Nanobody substitutions against a putative pterin-4-alpha-carbinolamine dehydratase

The target is a putative pterin-4-alpha-carbinolamine dehydratase: MSGILAPEELTEALKRLPGWSGDGEGIERTAELPGFATAIAVVDRVAAIAEQLDHHPDIDIRWRTLTFRCSTHSAGGVTARDLDLAARIEEVLAGVS

The starting binder is a 116-residue nanobody: QVQLQESGGGLVQAGGSLRLSCAASGNISGIIYMGWYRQAPGKEREFVAGIYSVIIVYADSVKGRFTISRDNAKNTVYLQMNSLKPEDTAVYYCAAQLRDADYNYWGQGTQVTVSS

In silico complex, binder last:
Amino acid sequence: MSGILAPEELTEALKRLPGWSGDGEGIERTAELPGFATAIAVVDRVAAIAEQLDHHPDIDIRWRTLTFRCSTHSAGGVTARDLDLAARIEEVLAGVS
Amino acid sequence: QVQLQESGGGLVQAGGSLRLSCAASGNISGIIYMGWYRQAPGKEREFVAGIYSVIIVYADSVKGRFTISRDNAKNTVYLQMNSLKPEDTAVYYCAAQLRDADYNYWGQGTQVTVSS
Repeated sequence: MSGILAPEELTEALKRLPGWSGDGEGIERTAELPGFATAIAVVDRVAAIAEQLDHHPDIDIRWRTLTFRCSTHSAGGVTARDLDLAARIEEVLAGVS
Repeated sequence: QVQLQESGGGLVQAGGSLRLSCAASGNISGIIYMGWYRQAPGKEREFVAGIYSVIIVYADSVKGRFTISRDNAKNTVYLQMNSLKPEDTAVYYCAAQLRDADYNYWGQGTQVTVSS
């Protein structure tokens, strides 16, 4: 059985991740940081986590605005791996705000 | 690789309570998700409650009545079911997902029957 979240499951999970939005194909988070150097430091911290988890987000860097997009491409949708990564990204963002 | 064993099901009158347990064994160090699903006869399996790392999620139909919790020392997840209704009657399944897998492991299920 695939680990793709059921639609109700994902809807309820996103309520527990304020700032994250999306659907069964992917979830995303956009954050504006105090400056470019801080944004790059966040990216570096997220990269280390992603390597540790062997699960990586798409990262869009526009000056000091970051967008993280998470999906499990091998499953064809959002799984618990994406929620775990999203929660870890939130911890990093909380540490710099 | 991971084995899940549910227990605690049974027959209970409407308004009553039950506590389900799901013990995980085997290669459990990589578990990032544990949750409960249920399936009534002739219906699709549906989500009930889950624990994802630091967040807990409930289906709308059970909010306020069911509570999921985890005992990491025992590698066990629990579902406390209060104010049970006949529509909660189903086989309840425990599921787990490992960090490096994109599929769920499933228990064999435990029957919960709520009589009116």

The site on the target is largely helical. One stretch presents acidic E8, E9 and E12, followed by A13, R16 and L17, and another presents A80, R81 and L83. The target's N-terminus and the region around T72 and S74 complete it.

All structures and binding outcomes here are computed, not measured. Numbering is sequential along each chain and follows no antibody scheme. Each step modifies the template, the best design so far.

Step 1 changes V to P at position 57 and Y to P at 58, both in CDR2, and N to Y at 104 in CDR3. The result is a large predicted loss. In the template, V57 lies against the target's E12 and A13, Y58 grazes E12, and N104 pairs backbones with the target's M1. The variant cannot be placed reliably. Adjacent prolines may distort the backbone, but no single substitution can be blamed.

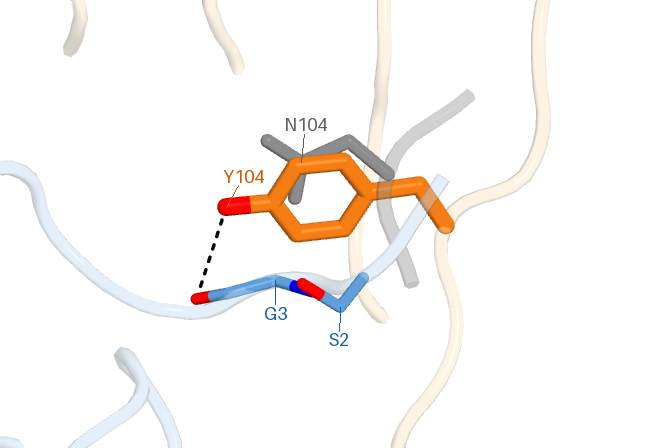
N to Y at position 104, with the old side chain gray, the new one orange, and target residues S2 and G3 blue. Only one of the repeated predictions is pictured each time, with dashes for its possible hydrogen bonds; the text goes by what most predictions agree on, which may be fewer bonds.

Step 2, Y to F at position 33 in CDR1, brings a predicted gain and becomes the template. The ring still rests on the target's A80, while removing the hydroxyl removes a hydrogen bond to its E9. Perhaps that bond does not repay the cost of taking the hydroxyl out of water.

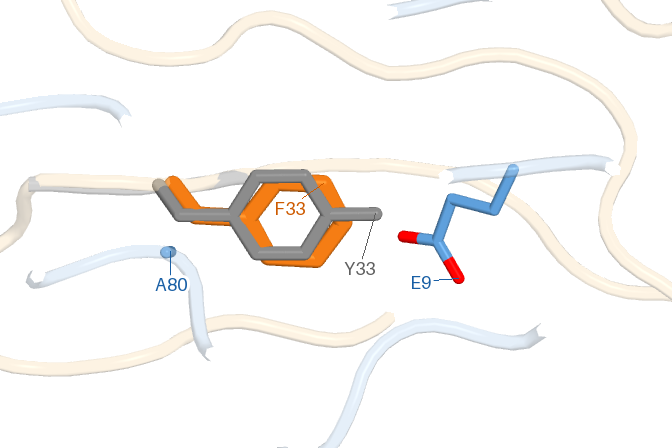
Y to F at position 33, with target residues E9 and A80.

Step 3, Y to F at position 58, leaves the prediction about level. Either ring only brushes the target's E12, so the hydroxyl probably contributes little. The template stays.

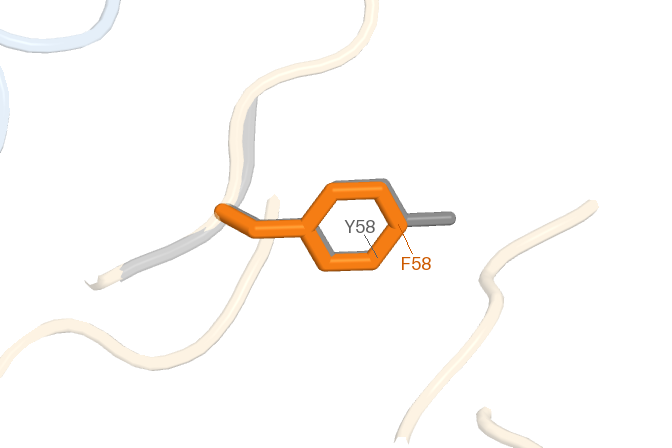
Y to F at position 58, with no target residue close enough to draw.

Step 4 tries V to L at position 57, for a predicted loss. Leucine keeps the target's E12 and A13 and reaches R16, but the binder's Y52 loses touch with the target's L5. The added contact is no guarantee of improvement.

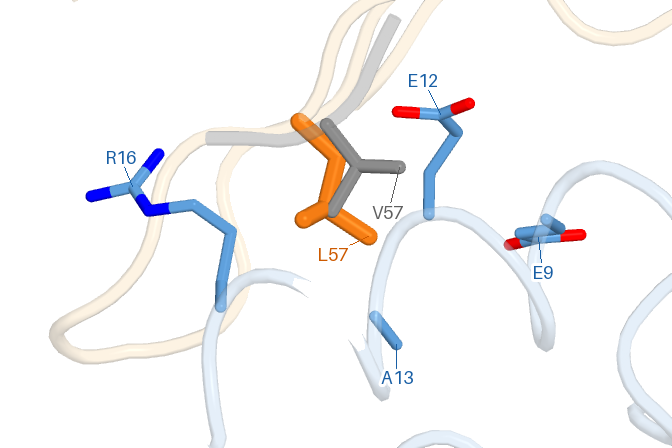
V to L at position 57, with target residues E9, E12, A13 and R16.

In step 5, I to M at position 55 in CDR2 makes no real predicted difference and is not kept. Methionine adds the target's A13 to contacts with R16 and L17. Elsewhere the binder's V54 meets the target's A87 while Y52 leaves L5, changes that may cancel out.

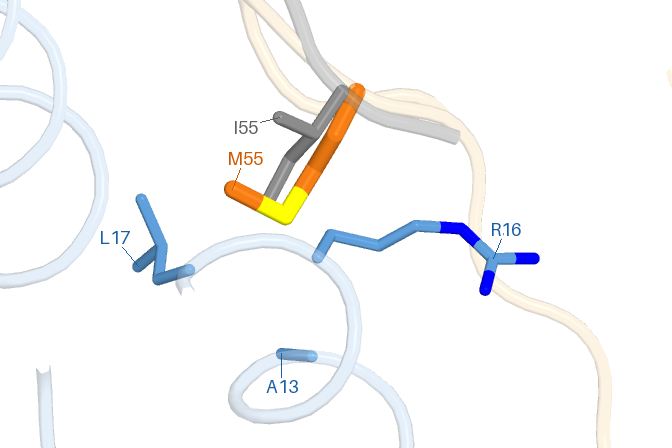
I to M at position 55, with target residues A13, R16 and L17.

Step 6, Y to L at position 52 in CDR2, causes a large predicted loss. Tyrosine spans the target's L5, E9, A80 and L83 and hydrogen-bonds to E9. With leucine there is no dependable model of the complex, plausibly because it offers neither the broad ring nor the hydroxyl.

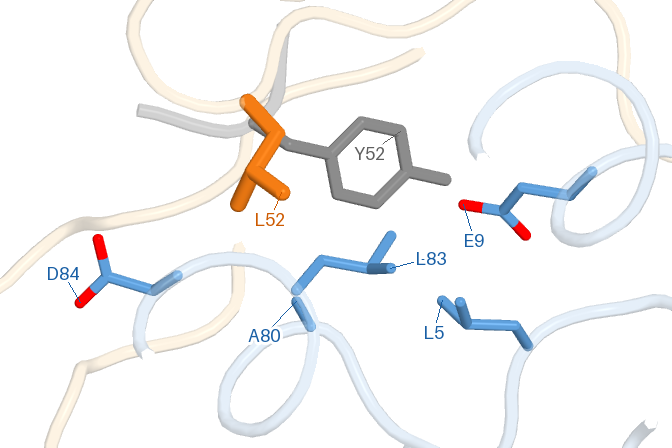
Y to L at position 52, with target residues L5, E9, A80, L83 and D84.

Step 7 combines F to K at position 33, V to L at 57 and Y to F at 58. Together they give a predicted gain, and all three enter the template. Lysine keeps the contact with the target's A80 and forms a salt bridge with its E9, while positions 57 and 58 keep their partners. The binder's Q97 gains a hydrogen bond to the target's T79, and its I32 and Y52 lose the target's D84 and L5, respectively. The charge pair is a tempting explanation, but this step does not isolate it.

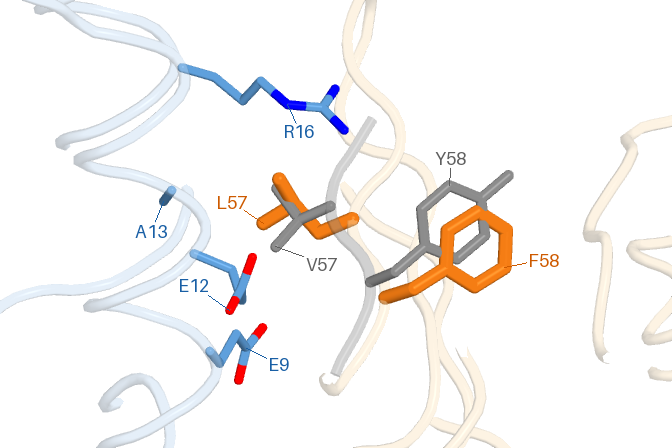
V to L at position 57 and Y to F at 58, with target residues E9, E12, A13 and R16.

Step 8 makes L to R at position 57, and a large predicted loss follows. Leucine sits on the target's E12 and A13, whereas the variant finds no convincing placement. Although E12 is acidic, arginine may be too long here, or repelled by the target's R16.

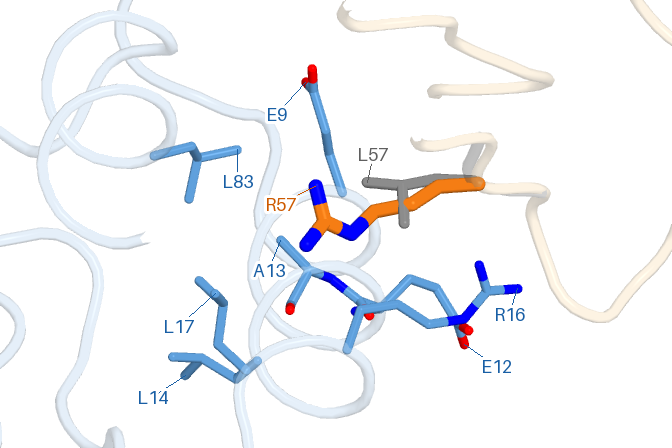
L to R at position 57, overlaid on the earlier design's pose, with target residues E9, E12, A13, L14, R16, L17 and L83.

Step 9, A to H at position 101 in CDR3, is predicted to be neutral, so alanine stays. Both residues merely skim the target's R81, suggesting a peripheral position.

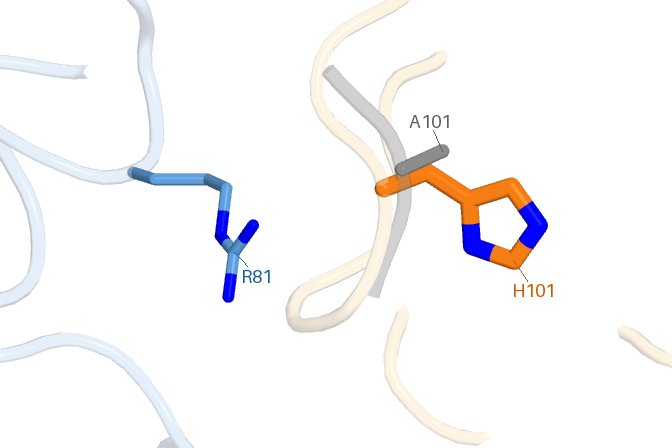
A to H at position 101, with target residue R81.

Step 10 changes K to Y at position 33, L to F at 57 and D to P at 102 in CDR3. The predicted loss is large, with no trustworthy complex to inspect. The substitutions remove the lysine that pairs with the target's E9, along with a well-connected aspartate. In the template, D102 pairs backbones with the target's G3, touches T72, hydrogen-bonds to S74 and forms a salt bridge with R81. Proline lacks both its charge and its backbone NH, though its share of the loss is unknown.

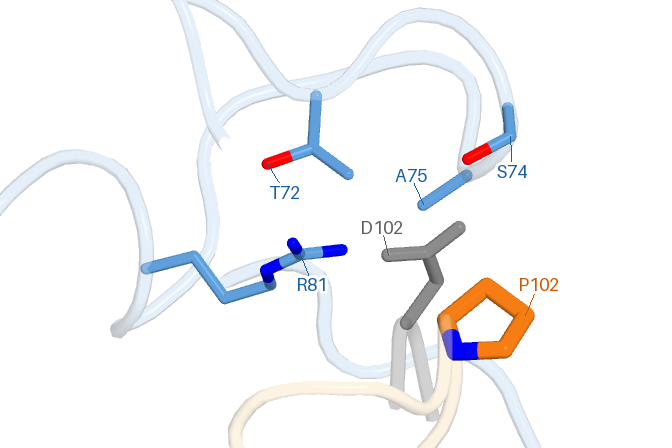
D to P at position 102, overlaid on the earlier design's pose, with target residues T72, S74, A75 and R81.

Step 11 takes Y to H at position 52, L to F at 57 and D to Y at 102, also at a large predicted loss. How this variant would sit is uncertain. It replaces residues that engage the target's E9, A13 and R81 all at once, so the cause could lie with any of them.

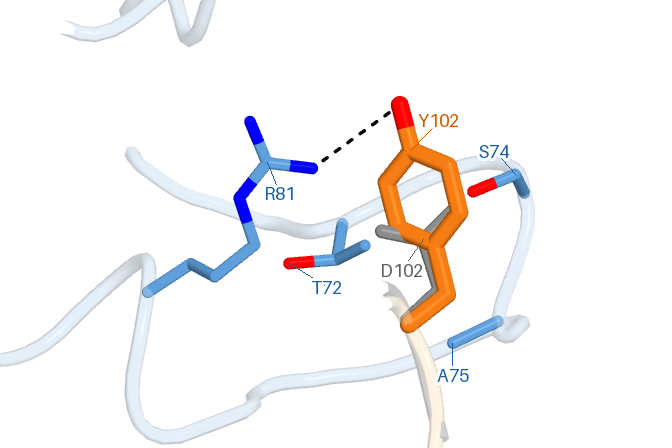
D to Y at position 102, with target residues T72, S74, A75 and R81.

In step 12, I to Y at position 56 in CDR2 yields a predicted loss. Both residues hydrogen-bond to the target's R16 through the backbone, so the local contact does not explain it. The binder's Q97 loses its bond to the target's T79, which may reflect an indirect shift.

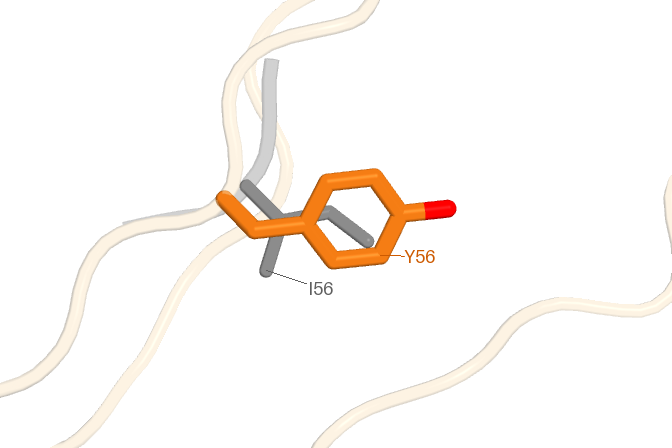
I to Y at position 56, with no target residue near enough to show.

Step 13 introduces S to K at position 53, D to N at 102 and Y to V at 103, and the set is a predicted loss. Position 53 stays at the fringe of the target's D84, and 103 moves from the target's S2 to M1. Asparagine preserves most of the aspartate's contacts and adds the target's A75, but the salt bridge to R81 becomes a hydrogen bond. The binder's Q97 again loses T79. The missing charge may matter, but it is not tested alone.

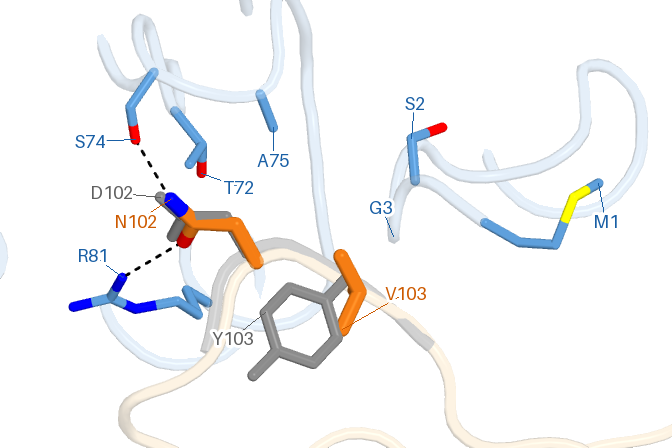
D to N at position 102 and Y to V at 103, with target residues M1, S2, G3, T72, S74, A75 and R81.

Step 14, N to R at position 104, produces a large predicted loss. Asparagine's link to the target's M1 runs backbone to backbone, which arginine could in principle retain, yet no reliable binding mode emerges. A bulky side chain may fit poorly beside the target's N-terminus, which would also be consistent with step 1.

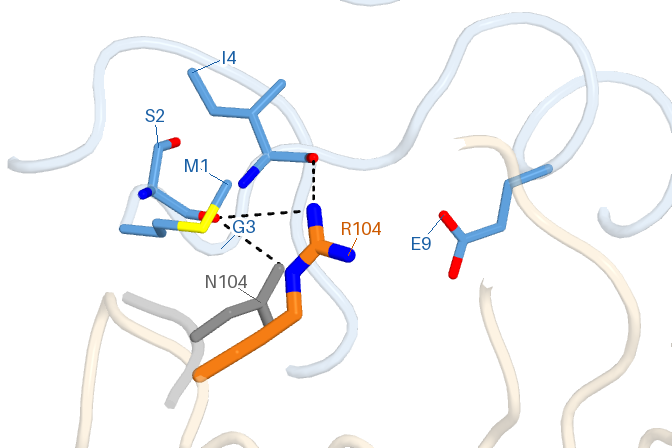
N to R at position 104, with target residues M1, S2, G3, I4 and E9.

Step 15 makes K to F at position 33, resulting in a large predicted loss. Contact with the target's A80 survives and the binder's I55 regains the target's L17, but the salt bridge to E9 and the bond from Q97 to T79 disappear. This isolates lysine's value in this template, and suggests that E9 is better served by a positive charge than by a neutral ring.

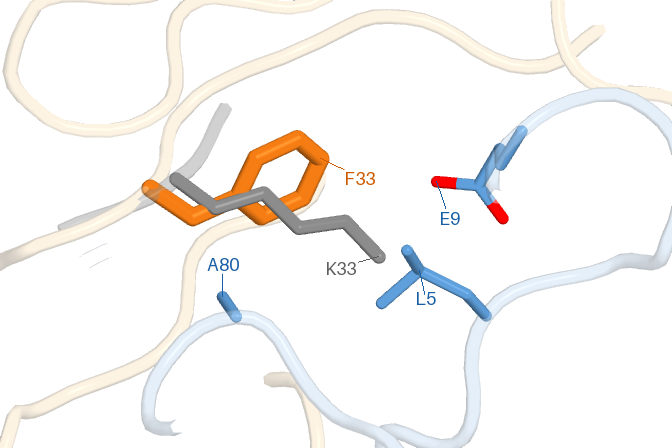
K to F at position 33, with target residues L5, E9 and A80.

Step 16 revisits I to M at position 55. It delivers a large predicted gain and becomes the template. Isoleucine here touches only the target's R16, while flexible methionine covers A13, R16 and L17, and the binder's V54 picks up the target's A87. In step 5, isoleucine already reached L17 and the swap cost a contact with L5, which may explain why it was neutral there.

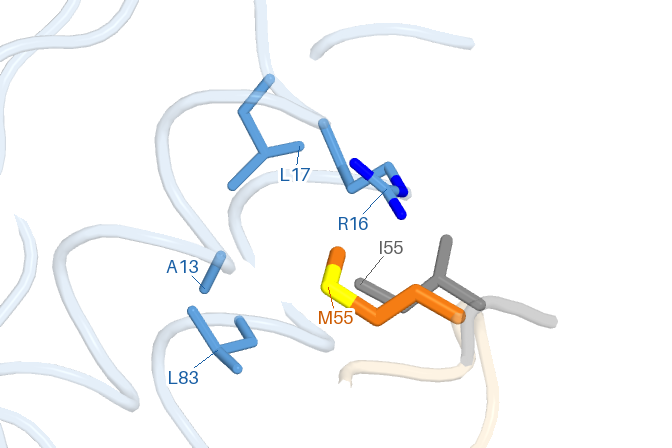
I to M at position 55, with target residues A13, R16, L17 and L83.

Step 17 changes M to Y at position 55, F to R at 58 and A to H at 59, ending in a large predicted loss. Tyrosine trades the target's A13 for L83, R58 stays marginal, and H59 settles against the target's E8. The binder's F47 and Y52 gain the target's E8 and A80, respectively, while its V54 leaves A87 and its D60 leaves E8. Poorer fit around position 55 is one possible cause among several.

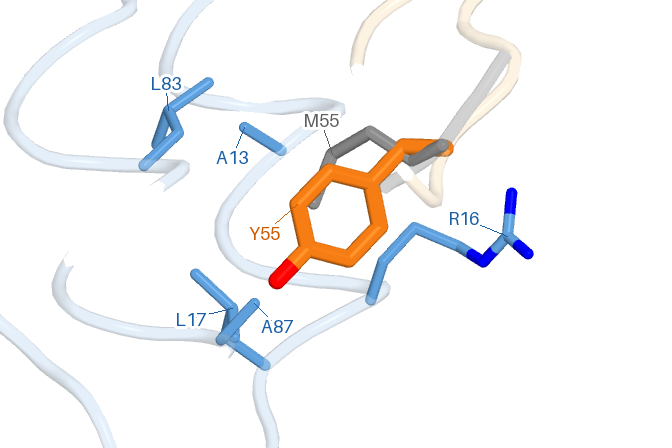
M to Y at position 55, with target residues A13, R16, L17, L83 and A87.

The best design overall comes from step 16. It carries K33, M55, L57 and F58, has a confidently modelled interface, and shows a large predicted gain over the start: QVQLQESGGGLVQAGGSLRLSCAASGNISGIIKMGWYRQAPGKEREFVAGIYSVMILFADSVKGRFTISRDNAKNTVYLQMNSLKPEDTAVYYCAAQLRDADYNYWGQGTQVTVSS

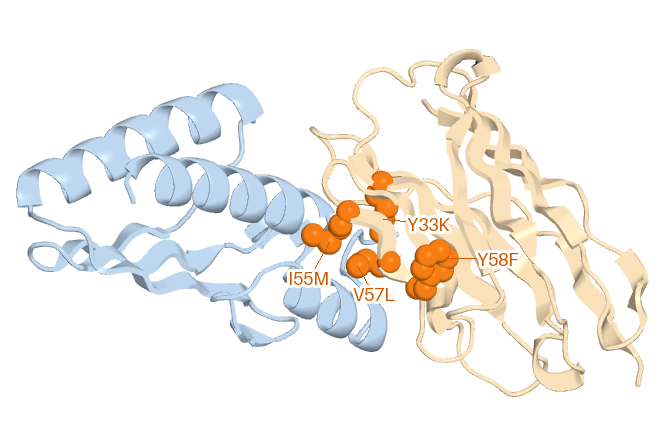
The final complex, with the target pale blue, the binder pale orange, and side chains that differ from the start as orange spheres.

The predictions favor a binder that surrounds the target's E9, with lysine at position 33 for a salt bridge and tyrosine at 52 for a hydrogen bond and packing, supported by the framework's Y37 and F47. Over the target's A13, R16 and L17, they favor flexible, nonpolar methionine at 55, at least alongside K33, L57 and F58. Binder position 57 suits a modest aliphatic residue, although leucine alone is no improvement on valine. In CDR3, the favored designs keep D102 and N104, whose backbones pair with the target's N-terminus, and Q97 bonded to the target's T79.

Binder positions 58 and 101 tolerate the single substitutions tried. The predictions argue against leucine at 52, tyrosine at 56 and arginine at 57 or 104. Prolines at 57, 58 or 102 and aromatic rings at 55, 57 or 102 also look unfavorable, though they appear only in combinations.